# Mutating a nanobody against a Pyricularia CFEM protein

The target is an extracellular membrane CFEM domain-containing protein from Pyricularia.

Target sequence: MKTTFFALVGAVFATVALAGKTTSICMSVYNKQLTDSTICTKAGAEYLGNGICCIDSSKAIQKATYESNCDEQSGTVKDTGNACS

Starting nanobody, numbered sequentially along the chain: QVQLVETGGGLVQPGGSLKLSCAASGSISSISIFGWYRQAPGKQRELVATMTRRGSTYSEDSVKGRFTISRDNAKNTVYLQMNSLKPEDTAVYYCNAIDLRGGYLNYWGQGTQVTVSS

Structure prediction before any mutation:
């Protein structure tokens, strides 16, 4: 019952959350989400549909390429932060 | 159409620092991503750090906190500041430029040797 201390450590956890994959979207200057999947797939990232890209934060070139693809279409990346994979 | 020239490599003791420079010239307005890669003997070339045209930077985990990519737009020069160097950082370091609009063209410099040894 009182093993709560380990829960705290297990919440270390958090760590867990890991620098894993999180969702991002590309927002246009008209405050609309761009849905061209090639922004995502040409960066080598998994496209989840509806303009949502699953970005692996441990892969620097994937992040940079996604941001640059979005920028080329006059968009701005918004990291939505939801876990994905 | 894009020329990249690296300088600043050399021999340094463990724990030391070096700053690499990459002077870019030619049709550089089309470049979307600048980066530094390295290749140790017998290994594949691996990414170290990148910088987007907007100035966002990203680094490989093994160098996070020790290496910093930066840029001086007035000089069209990209830098890699390397601190707390370890023998494992010994490699030829290459500057890279990527034109995403031009068919994802990659441009490379000639490389500069960094040797970390006591």
């Amino acid at each position: 019952m009182k093993t709560t201390f380990f829960a705290l450590v297990g919440a270390v956890f958090a760590t867990v959350a890991l620098a894993g994959k999180t969702t991002s979207i590309c927002m246009s200057v008209y405050n609309k989400q761009l849905t061209d999947s090639t922004i995502c797939t040409k960066a080598g990232a998994e496209y989840l549909g509806n303009g949502i890209c699953c970005i692996d934060s441990s892969k620097a070139i994937q992040k940079a390429t996604y941001e640059s693809n979005c920028d080329e279409q006059s968009g701005t990346v918004k990291d939505t932060g939801n876990a994905c994979s | 159409q894009v020329q990249l020239v690296e300088t600043g490599g050399g021999l340094v003791q463990p724990g030391g620092s070096l700053k690499l420079s990459c002077a870019a010239s030619g049709s550089i307005s089309s470049i979307s991503i600048f980066g530094w890669y390295r290749q140790a003997p017998g290994k594949q070339r691996e990414l170290v750090a990148t910088m987007t045209r907007r100035g966002s930077t990203y680094s490989e985990d093994s160098v996070k906190g020790r290496f910093t990519i930066s840029r001086d737009n007035a000089k069209n020069t990209v830098y890699l500041q390397m601190n707390s160097l370890k023998p494992e950082d010994t490699a030829v370091y290459y500057c890279n430029a990527i034109d995403l609009r031009g068919g994802y063209l990659n441009y490379w410099g000639q490389g500069t040797q960094v040797t970390v040894s006591s």

All structures and binding effects described here are computed predictions, not measurements.

## S32N/I33F

In the nanobody's CDR1, Ser32 grazes target Ser68 and Glu72, while Ile33 rests against target Ala64, Thr65 and Ser68. Does S32N/I33F compromise binding?

Yes, predicted binding is weaker, and no reliable bound structure emerges. A phenyl ring may be too bulky against this helical surface, though Asn32 could share the blame. The starting design remains the template, the best design so far and the basis for the next variant.

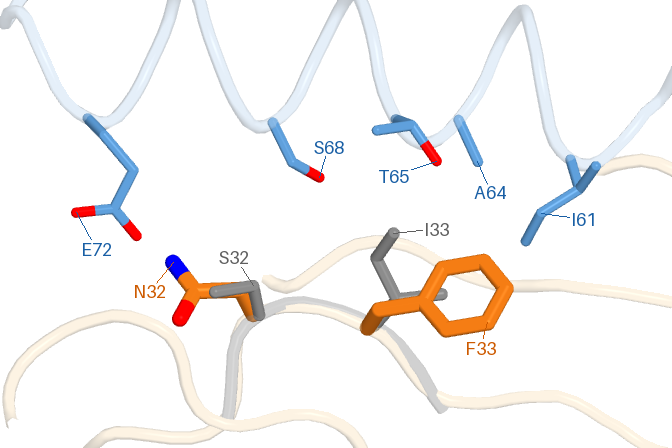
S32N/I33F overlaid on the template's pose, with old side chains in gray, new ones in orange and target residues, including Ala64, Thr65 and Ser68, in blue. Only one of the repeated predictions is pictured each time, with dashes for its possible hydrogen bonds; the text follows the consensus of the predictions, so the two can differ.

## T52Q/L100M

Thr52 in CDR2 touches target Ala64 and hydrogen-bonds to Glu67, and Leu100 in CDR3 meets target Thr65 and Ser68. Is T52Q/L100M likely to reinforce the interaction?

No, it is predicted to undermine it, leaving the new contacts uncertain. Both replacements are longer and more flexible, which may suit these close contacts poorly.

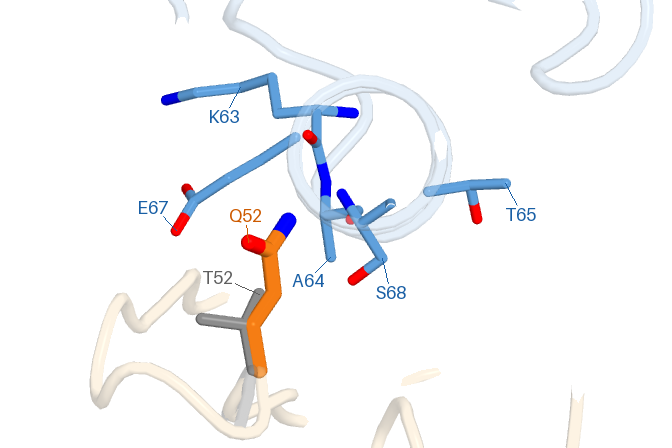
T52Q overlaid on the template's pose near target Ala64, Glu67 and Ser68.

## S32L/R54L

Arg54 in CDR2 forms a salt bridge with target Asp71 and hydrogen-bonds to Thr76 and the Gly75 backbone. The nanobody's Ser32 makes only glancing contact. What does S32L/R54L do to binding?

The predicted effect is unfavourable, with no dependable pose. Leucine cannot reproduce arginine's charge or side-chain hydrogen bonds, a plausible cause, although Leu32 may contribute.

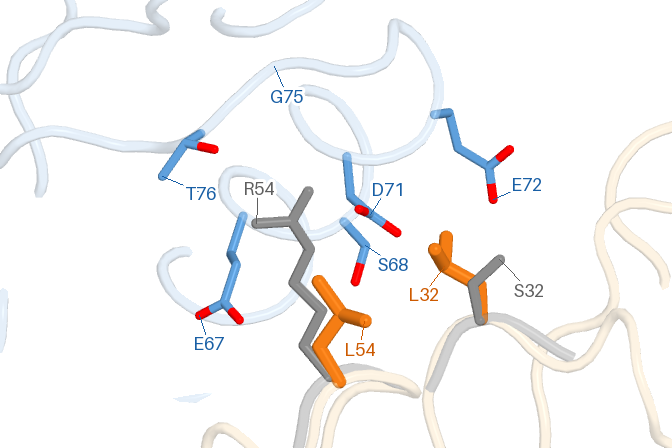
S32L/R54L overlaid on the template's pose near target Ser68, Asp71, Gly75 and Thr76.

## F34L/T52V

Phe34 in CDR1 has no lasting contact with the target, while Thr52 lies against target Ala64 and hydrogen-bonds to Glu67. Does F34L/T52V compromise binding?

It doesn't; predicted binding strengthens, and this variant becomes the template. Val52 gives up the hydrogen bond but still touches both target residues, and Leu34 stays off the interface. The Ser32 backbone gains a hydrogen bond to target Ser68, while Ile33, Leu100 and Arg101 lose their packing against target Ala64, Thr65 and Glu72, respectively.

Valine is shaped like threonine but nonpolar, which may suit the methyl group of target Ala64. Leu34 could also help by shifting the loops.

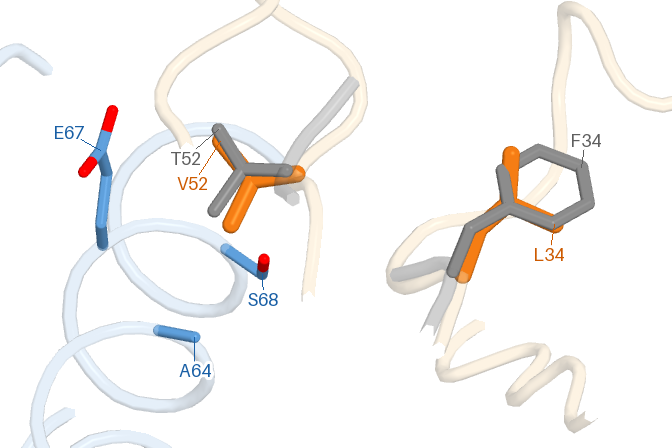
F34L/T52V with target Ala64, Glu67 and Ser68.

## I33S/Y104S

The template's Ile33 covers target Thr65 and Ser68. Tyr104 in CDR3 leans on target Lys42 and hydrogen-bonds to Asn69. Is I33S/Y104S likely to reinforce the interaction?

No, predicted binding falls sharply, and the nanobody cannot be placed reliably. Serine is probably too small to replace the packing surface of these side chains.

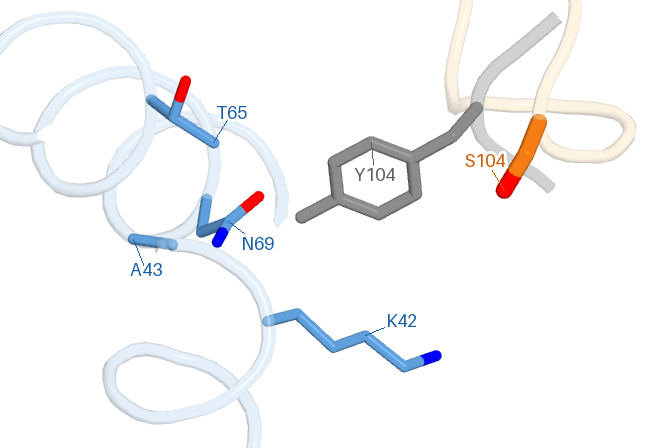
Y104S overlaid on the template's pose near target Lys42, Thr65 and Asn69.

## S32R/Y58I

Ser32 bonds to target Ser68 through its backbone. Tyr58 in CDR2 lies across target Ala60, Lys63 and Ala64 and hydrogen-bonds to Glu67. How does S32R/Y58I affect binding?

Modelled binding suffers badly, and no convincing complex forms. Isoleucine lacks tyrosine's flat ring and hydroxyl, and Arg32 may crowd its surroundings, so either could be responsible.

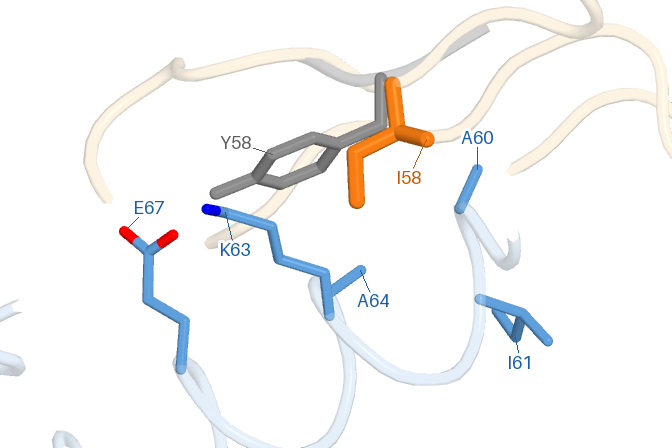
Y58I overlaid on the template's pose near target Ala60, Lys63, Ala64 and Glu67.

## R53Y/Y104L

Arg53 in CDR2 forms salt bridges with target Asp71 and Glu72, while Tyr104 engages target Lys42 and Asn69. Does R53Y/Y104L compromise binding?

Yes, severely in the prediction, which offers no trustworthy pose. Removing a positive charge beside an acidic patch and a hydrogen-bonding ring from CDR3 may loosen both sites.

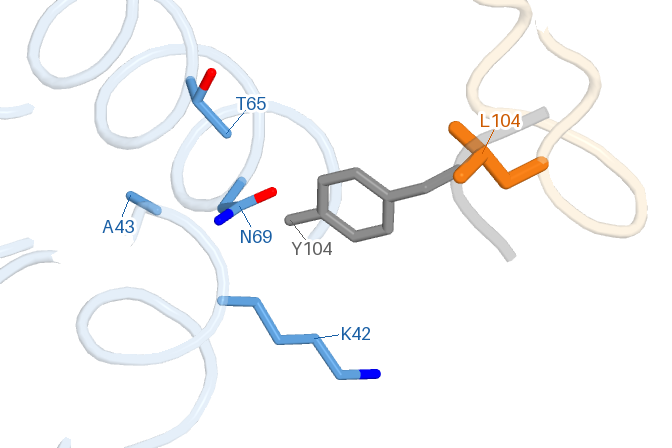
Y104L overlaid on the template's pose near target Lys42, Thr65 and Asn69.

## Y58H

The nanobody's Tyr58 spans target Ala60, Lys63 and Ala64 and reaches Glu67 with a hydrogen bond. Is Y58H likely to reinforce the interaction?

No, it is expected to weaken it greatly, and the bound arrangement is unclear. This single mutation shows that position 58 matters by itself. Histidine is aromatic too, but shorter and more polar, so it probably cannot both cover the alanines and reach the glutamate.

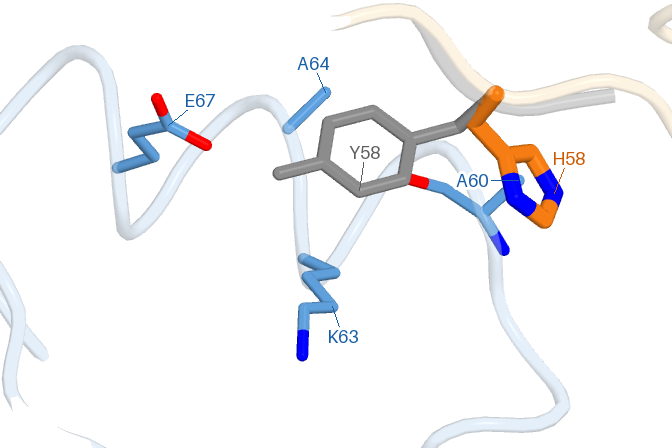
Y58H overlaid on the template's pose near target Ala60, Lys63, Ala64 and Glu67.

## G102E/G103N

Neither Gly102 nor Gly103 in CDR3 touches the target consistently. What is the effect of G102E/G103N?

It is favourable: predicted binding improves, and both mutations join the template. The new residues make no steady contact either, but neighbouring Arg101 gains packing and a salt bridge with target Glu72. Glycine makes a backbone flexible, so replacing it may help hold the loop in a shape that fits.

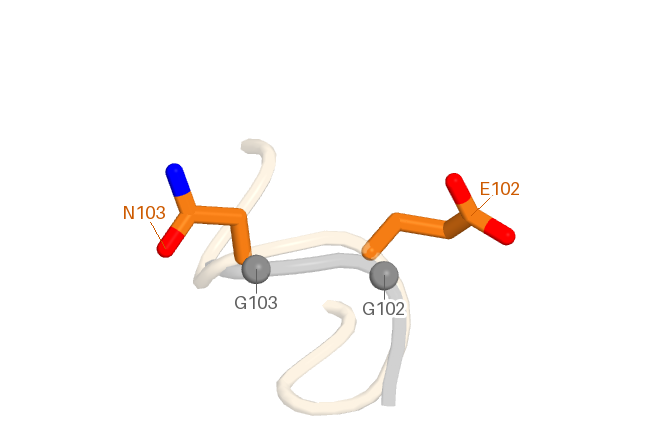
G102E/G103N, with no target residue near enough to be drawn.

## L100I

The template's Leu100 now rests against target Ser68, Asn69 and Glu72. Does L100I compromise binding?

It doesn't; computed binding is stronger, and Ile100 is carried forward. It packs against target Ser68 alone, so the contacts do not explain the gain. Branching closer to the backbone might steady CDR3.

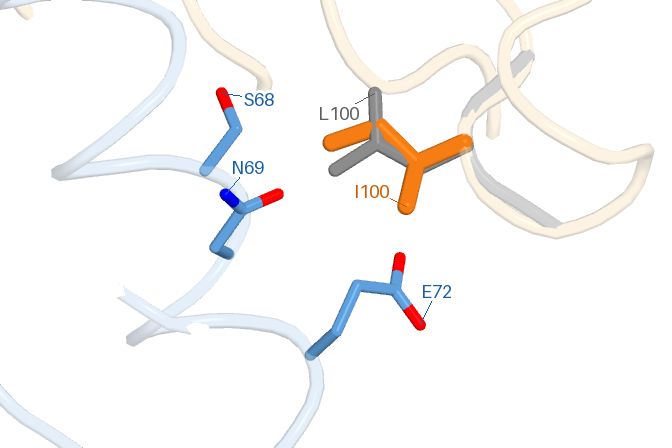
L100I with target Ser68, Asn69 and Glu72.

## I100Y

The nanobody's Ile100 sits against target Ser68. Is I100Y likely to reinforce the interaction?

No, predicted binding is far weaker, with no settled pose. Leucine and isoleucine both fit here, which suggests room for a medium aliphatic side chain but not a long, rigid ring.

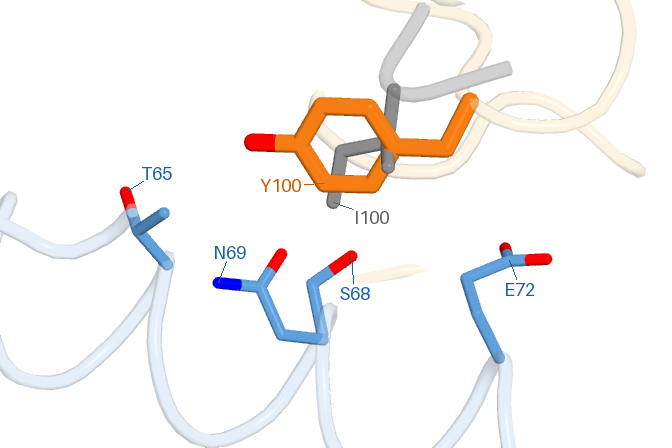
I100Y with target Thr65, Ser68, Asn69 and Glu72.

## R101K

Arg101 in CDR3 lies against target Glu72 and forms a salt bridge with it. How does R101K affect binding?

The effect is neutral: predicted binding is about the same, and the template keeps arginine. Lys101 retains the packing and positive charge without the salt bridge, suggesting that this particular bridge is dispensable.

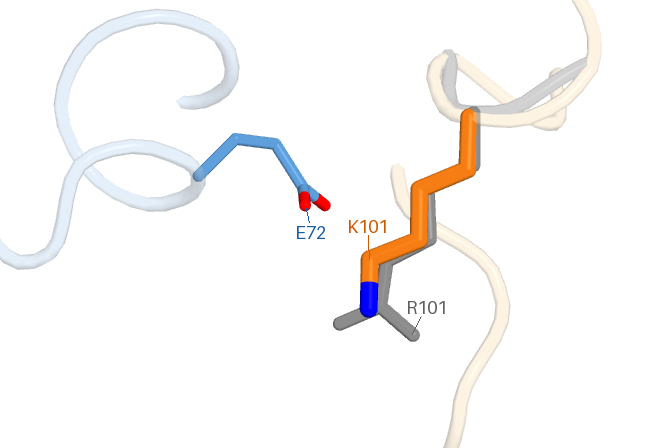
R101K with target Glu72.

## S32D/S56I

The Ser32 backbone hydrogen-bonds to target Ser68, and Ser56 in CDR2 hydrogen-bonds to target Glu67. Does S32D/S56I compromise binding?

Yes, the modelled loss is large, and the new contacts cannot be assigned. Asp32 may be repelled by target Glu72, while Ile56 has no hydroxyl to offer Glu67.

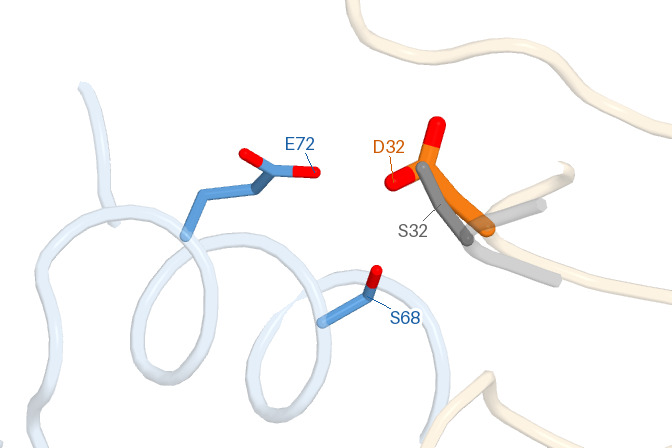
S32D with target Ser68 and Glu72.

## T50H/R53S

Thr50 in CDR2 brushes target Ala60, Ile61 and Ala64, and Arg53 pairs with target Asp71. Is T50H/R53S likely to reinforce the interaction?

No, it is predicted to undermine it badly, without a credible pose. Histidine may be too large for the space beside the helix, and serine cannot form the salt bridge.

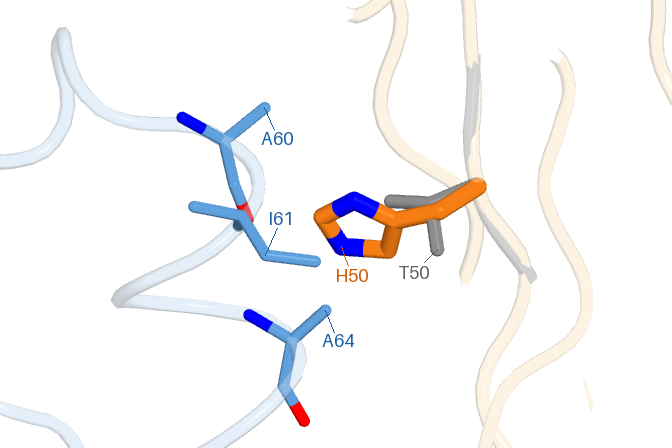
T50H overlaid on the template's pose near target Ala60, Ile61 and Ala64.

## V52Y/Y58D

Val52 and Tyr58 both contact target Ala64 and Glu67, with Tyr58 also covering Ala60 and Lys63. What does V52Y/Y58D do to binding?

Predicted binding suffers greatly, and the complex is poorly defined. Tyr52 probably overfills a compact site, while Asp58 replaces the ring with a negative charge near target Glu67.

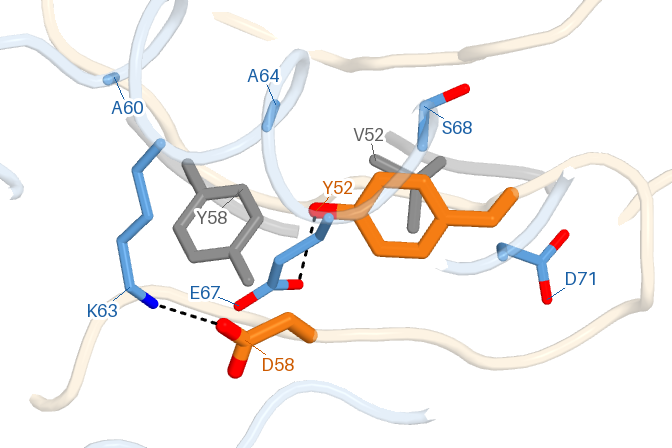
V52Y/Y58D with target Ala60, Lys63, Ala64 and Glu67.

## S32T/T50K

Ser32 holds target Ser68 through its backbone, and Thr50 skims target Ala60, Ile61 and Ala64. Does S32T/T50K compromise binding?

Yes, computed binding drops steeply, with no reliable placement. A long, charged lysine facing a nonpolar patch seems the likelier cause, but the milder S32T is not tested alone.

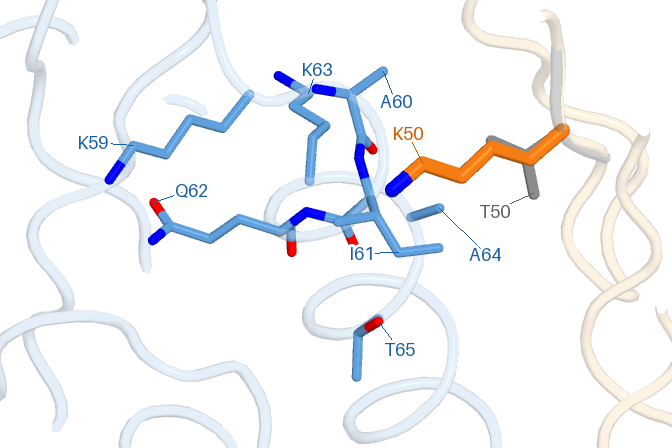
T50K overlaid on the template's pose near target Ala60, Ile61 and Ala64.

## N103D/L105R

In CDR3, Asn103 just reaches target Lys42, and Leu105 makes no consistent contact. Is N103D/L105R likely to reinforce the interaction?

No, predicted binding stays much as it is, and the template is kept. Asp103 still only grazes the lysine, and Arg105 finds no steady partner. Both may be too peripheral for their charges to matter.

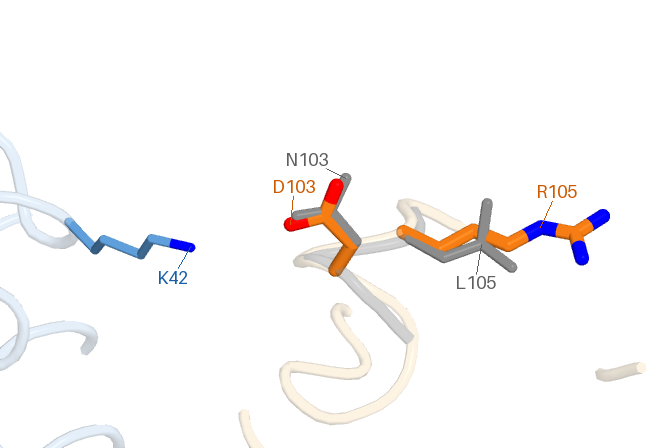
N103D/L105R with target Lys42.

## N103G/Y104T

Asn103 lightly touches target Lys42, while Tyr104 nestles against target Lys42, Thr65 and Asn69, hydrogen-bonding to the last. What is the effect of N103G/Y104T?

It is strongly unfavourable in the prediction, and neither new residue keeps a steady target contact. Earlier templates tolerate Gly103, so losing the tyrosine is the more probable cause, though a looser loop could add to it.

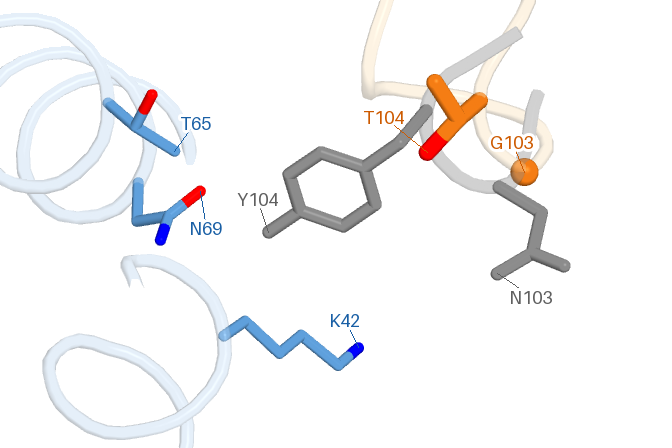
N103G/Y104T with target Lys42, Thr65 and Asn69.

## R53G/Y104L

Arg53 forms a salt bridge with target Asp71, and Tyr104 meets target Lys42, Thr65 and Asn69. Does R53G/Y104L compromise binding?

Yes, predicted binding is far worse, and no clear pose is found. Glycine cannot supply the salt bridge, nor leucine the side-chain hydrogen bond, so both may contribute.

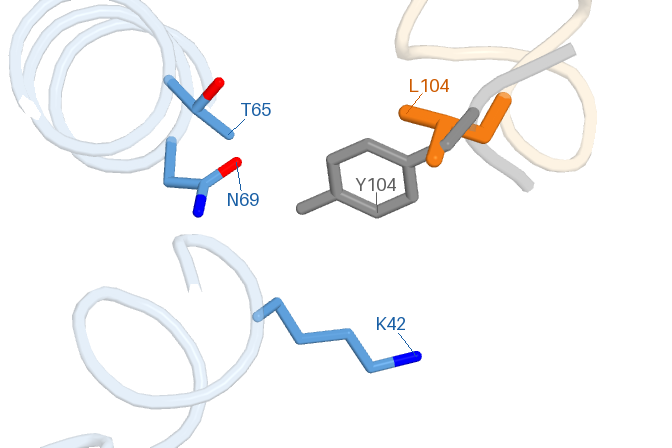
Y104L overlaid on the template's pose near target Lys42, Thr65 and Asn69.

## F34L/T52V/L100I/G102E/G103N

The best design combines F34L/T52V, G102E/G103N and L100I. It is predicted to bind far better than the starting nanobody, with moderate confidence in the modelled interface.

Final sequence: QVQLVETGGGLVQPGGSLKLSCAASGSISSISILGWYRQAPGKQRELVATMVRRGSTYSEDSVKGRFTISRDNAKNTVYLQMNSLKPEDTAVYYCNAIDIRENYLNYWGQGTQVTVSS

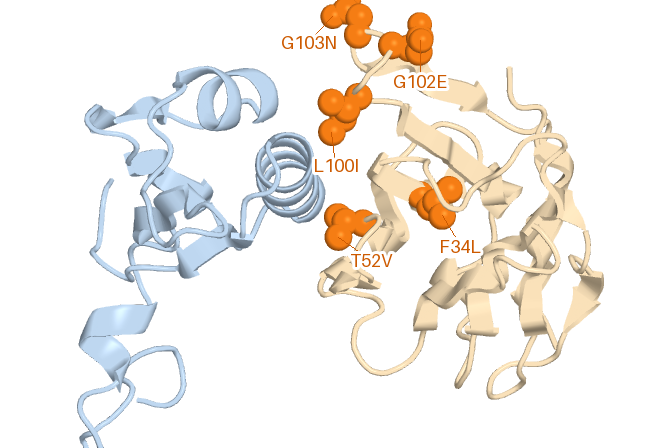
The final complex, with the target in pale blue, the nanobody in pale orange and the mutated side chains as orange spheres.

## What this target wants from a binder

The predictions favour two nanobody tyrosines that both pack and hydrogen-bond: Tyr58 against target Ala60, Lys63, Ala64 and Glu67, and Tyr104 against target Lys42, Thr65 and Asn69. Every variant replacing either fares far worse, though only Tyr58 is changed alone.

They also favour positive charge facing the target's acidic patch, with Arg53 and Arg54 at target Asp71, and arginine or lysine at position 101 beside target Glu72. Branched nonpolar side chains at Ile33, Val52 and Ile100 suit the surface around target Ala64, Thr65 and Ser68, while framework Leu47, never varied, covers target Ala60 and Ile61. The nanobody's Ser56 and Ser32 backbone add hydrogen bonds, and replacing the glycine pair at 102 and 103 appears to help indirectly.

The predictions argue against tyrosine at nanobody position 100. On the less direct evidence of paired mutations, they also disfavour larger side chains at 32, 50 and 52, a much larger or smaller one at 33, and the loss of Arg53, Arg54 or Ser56.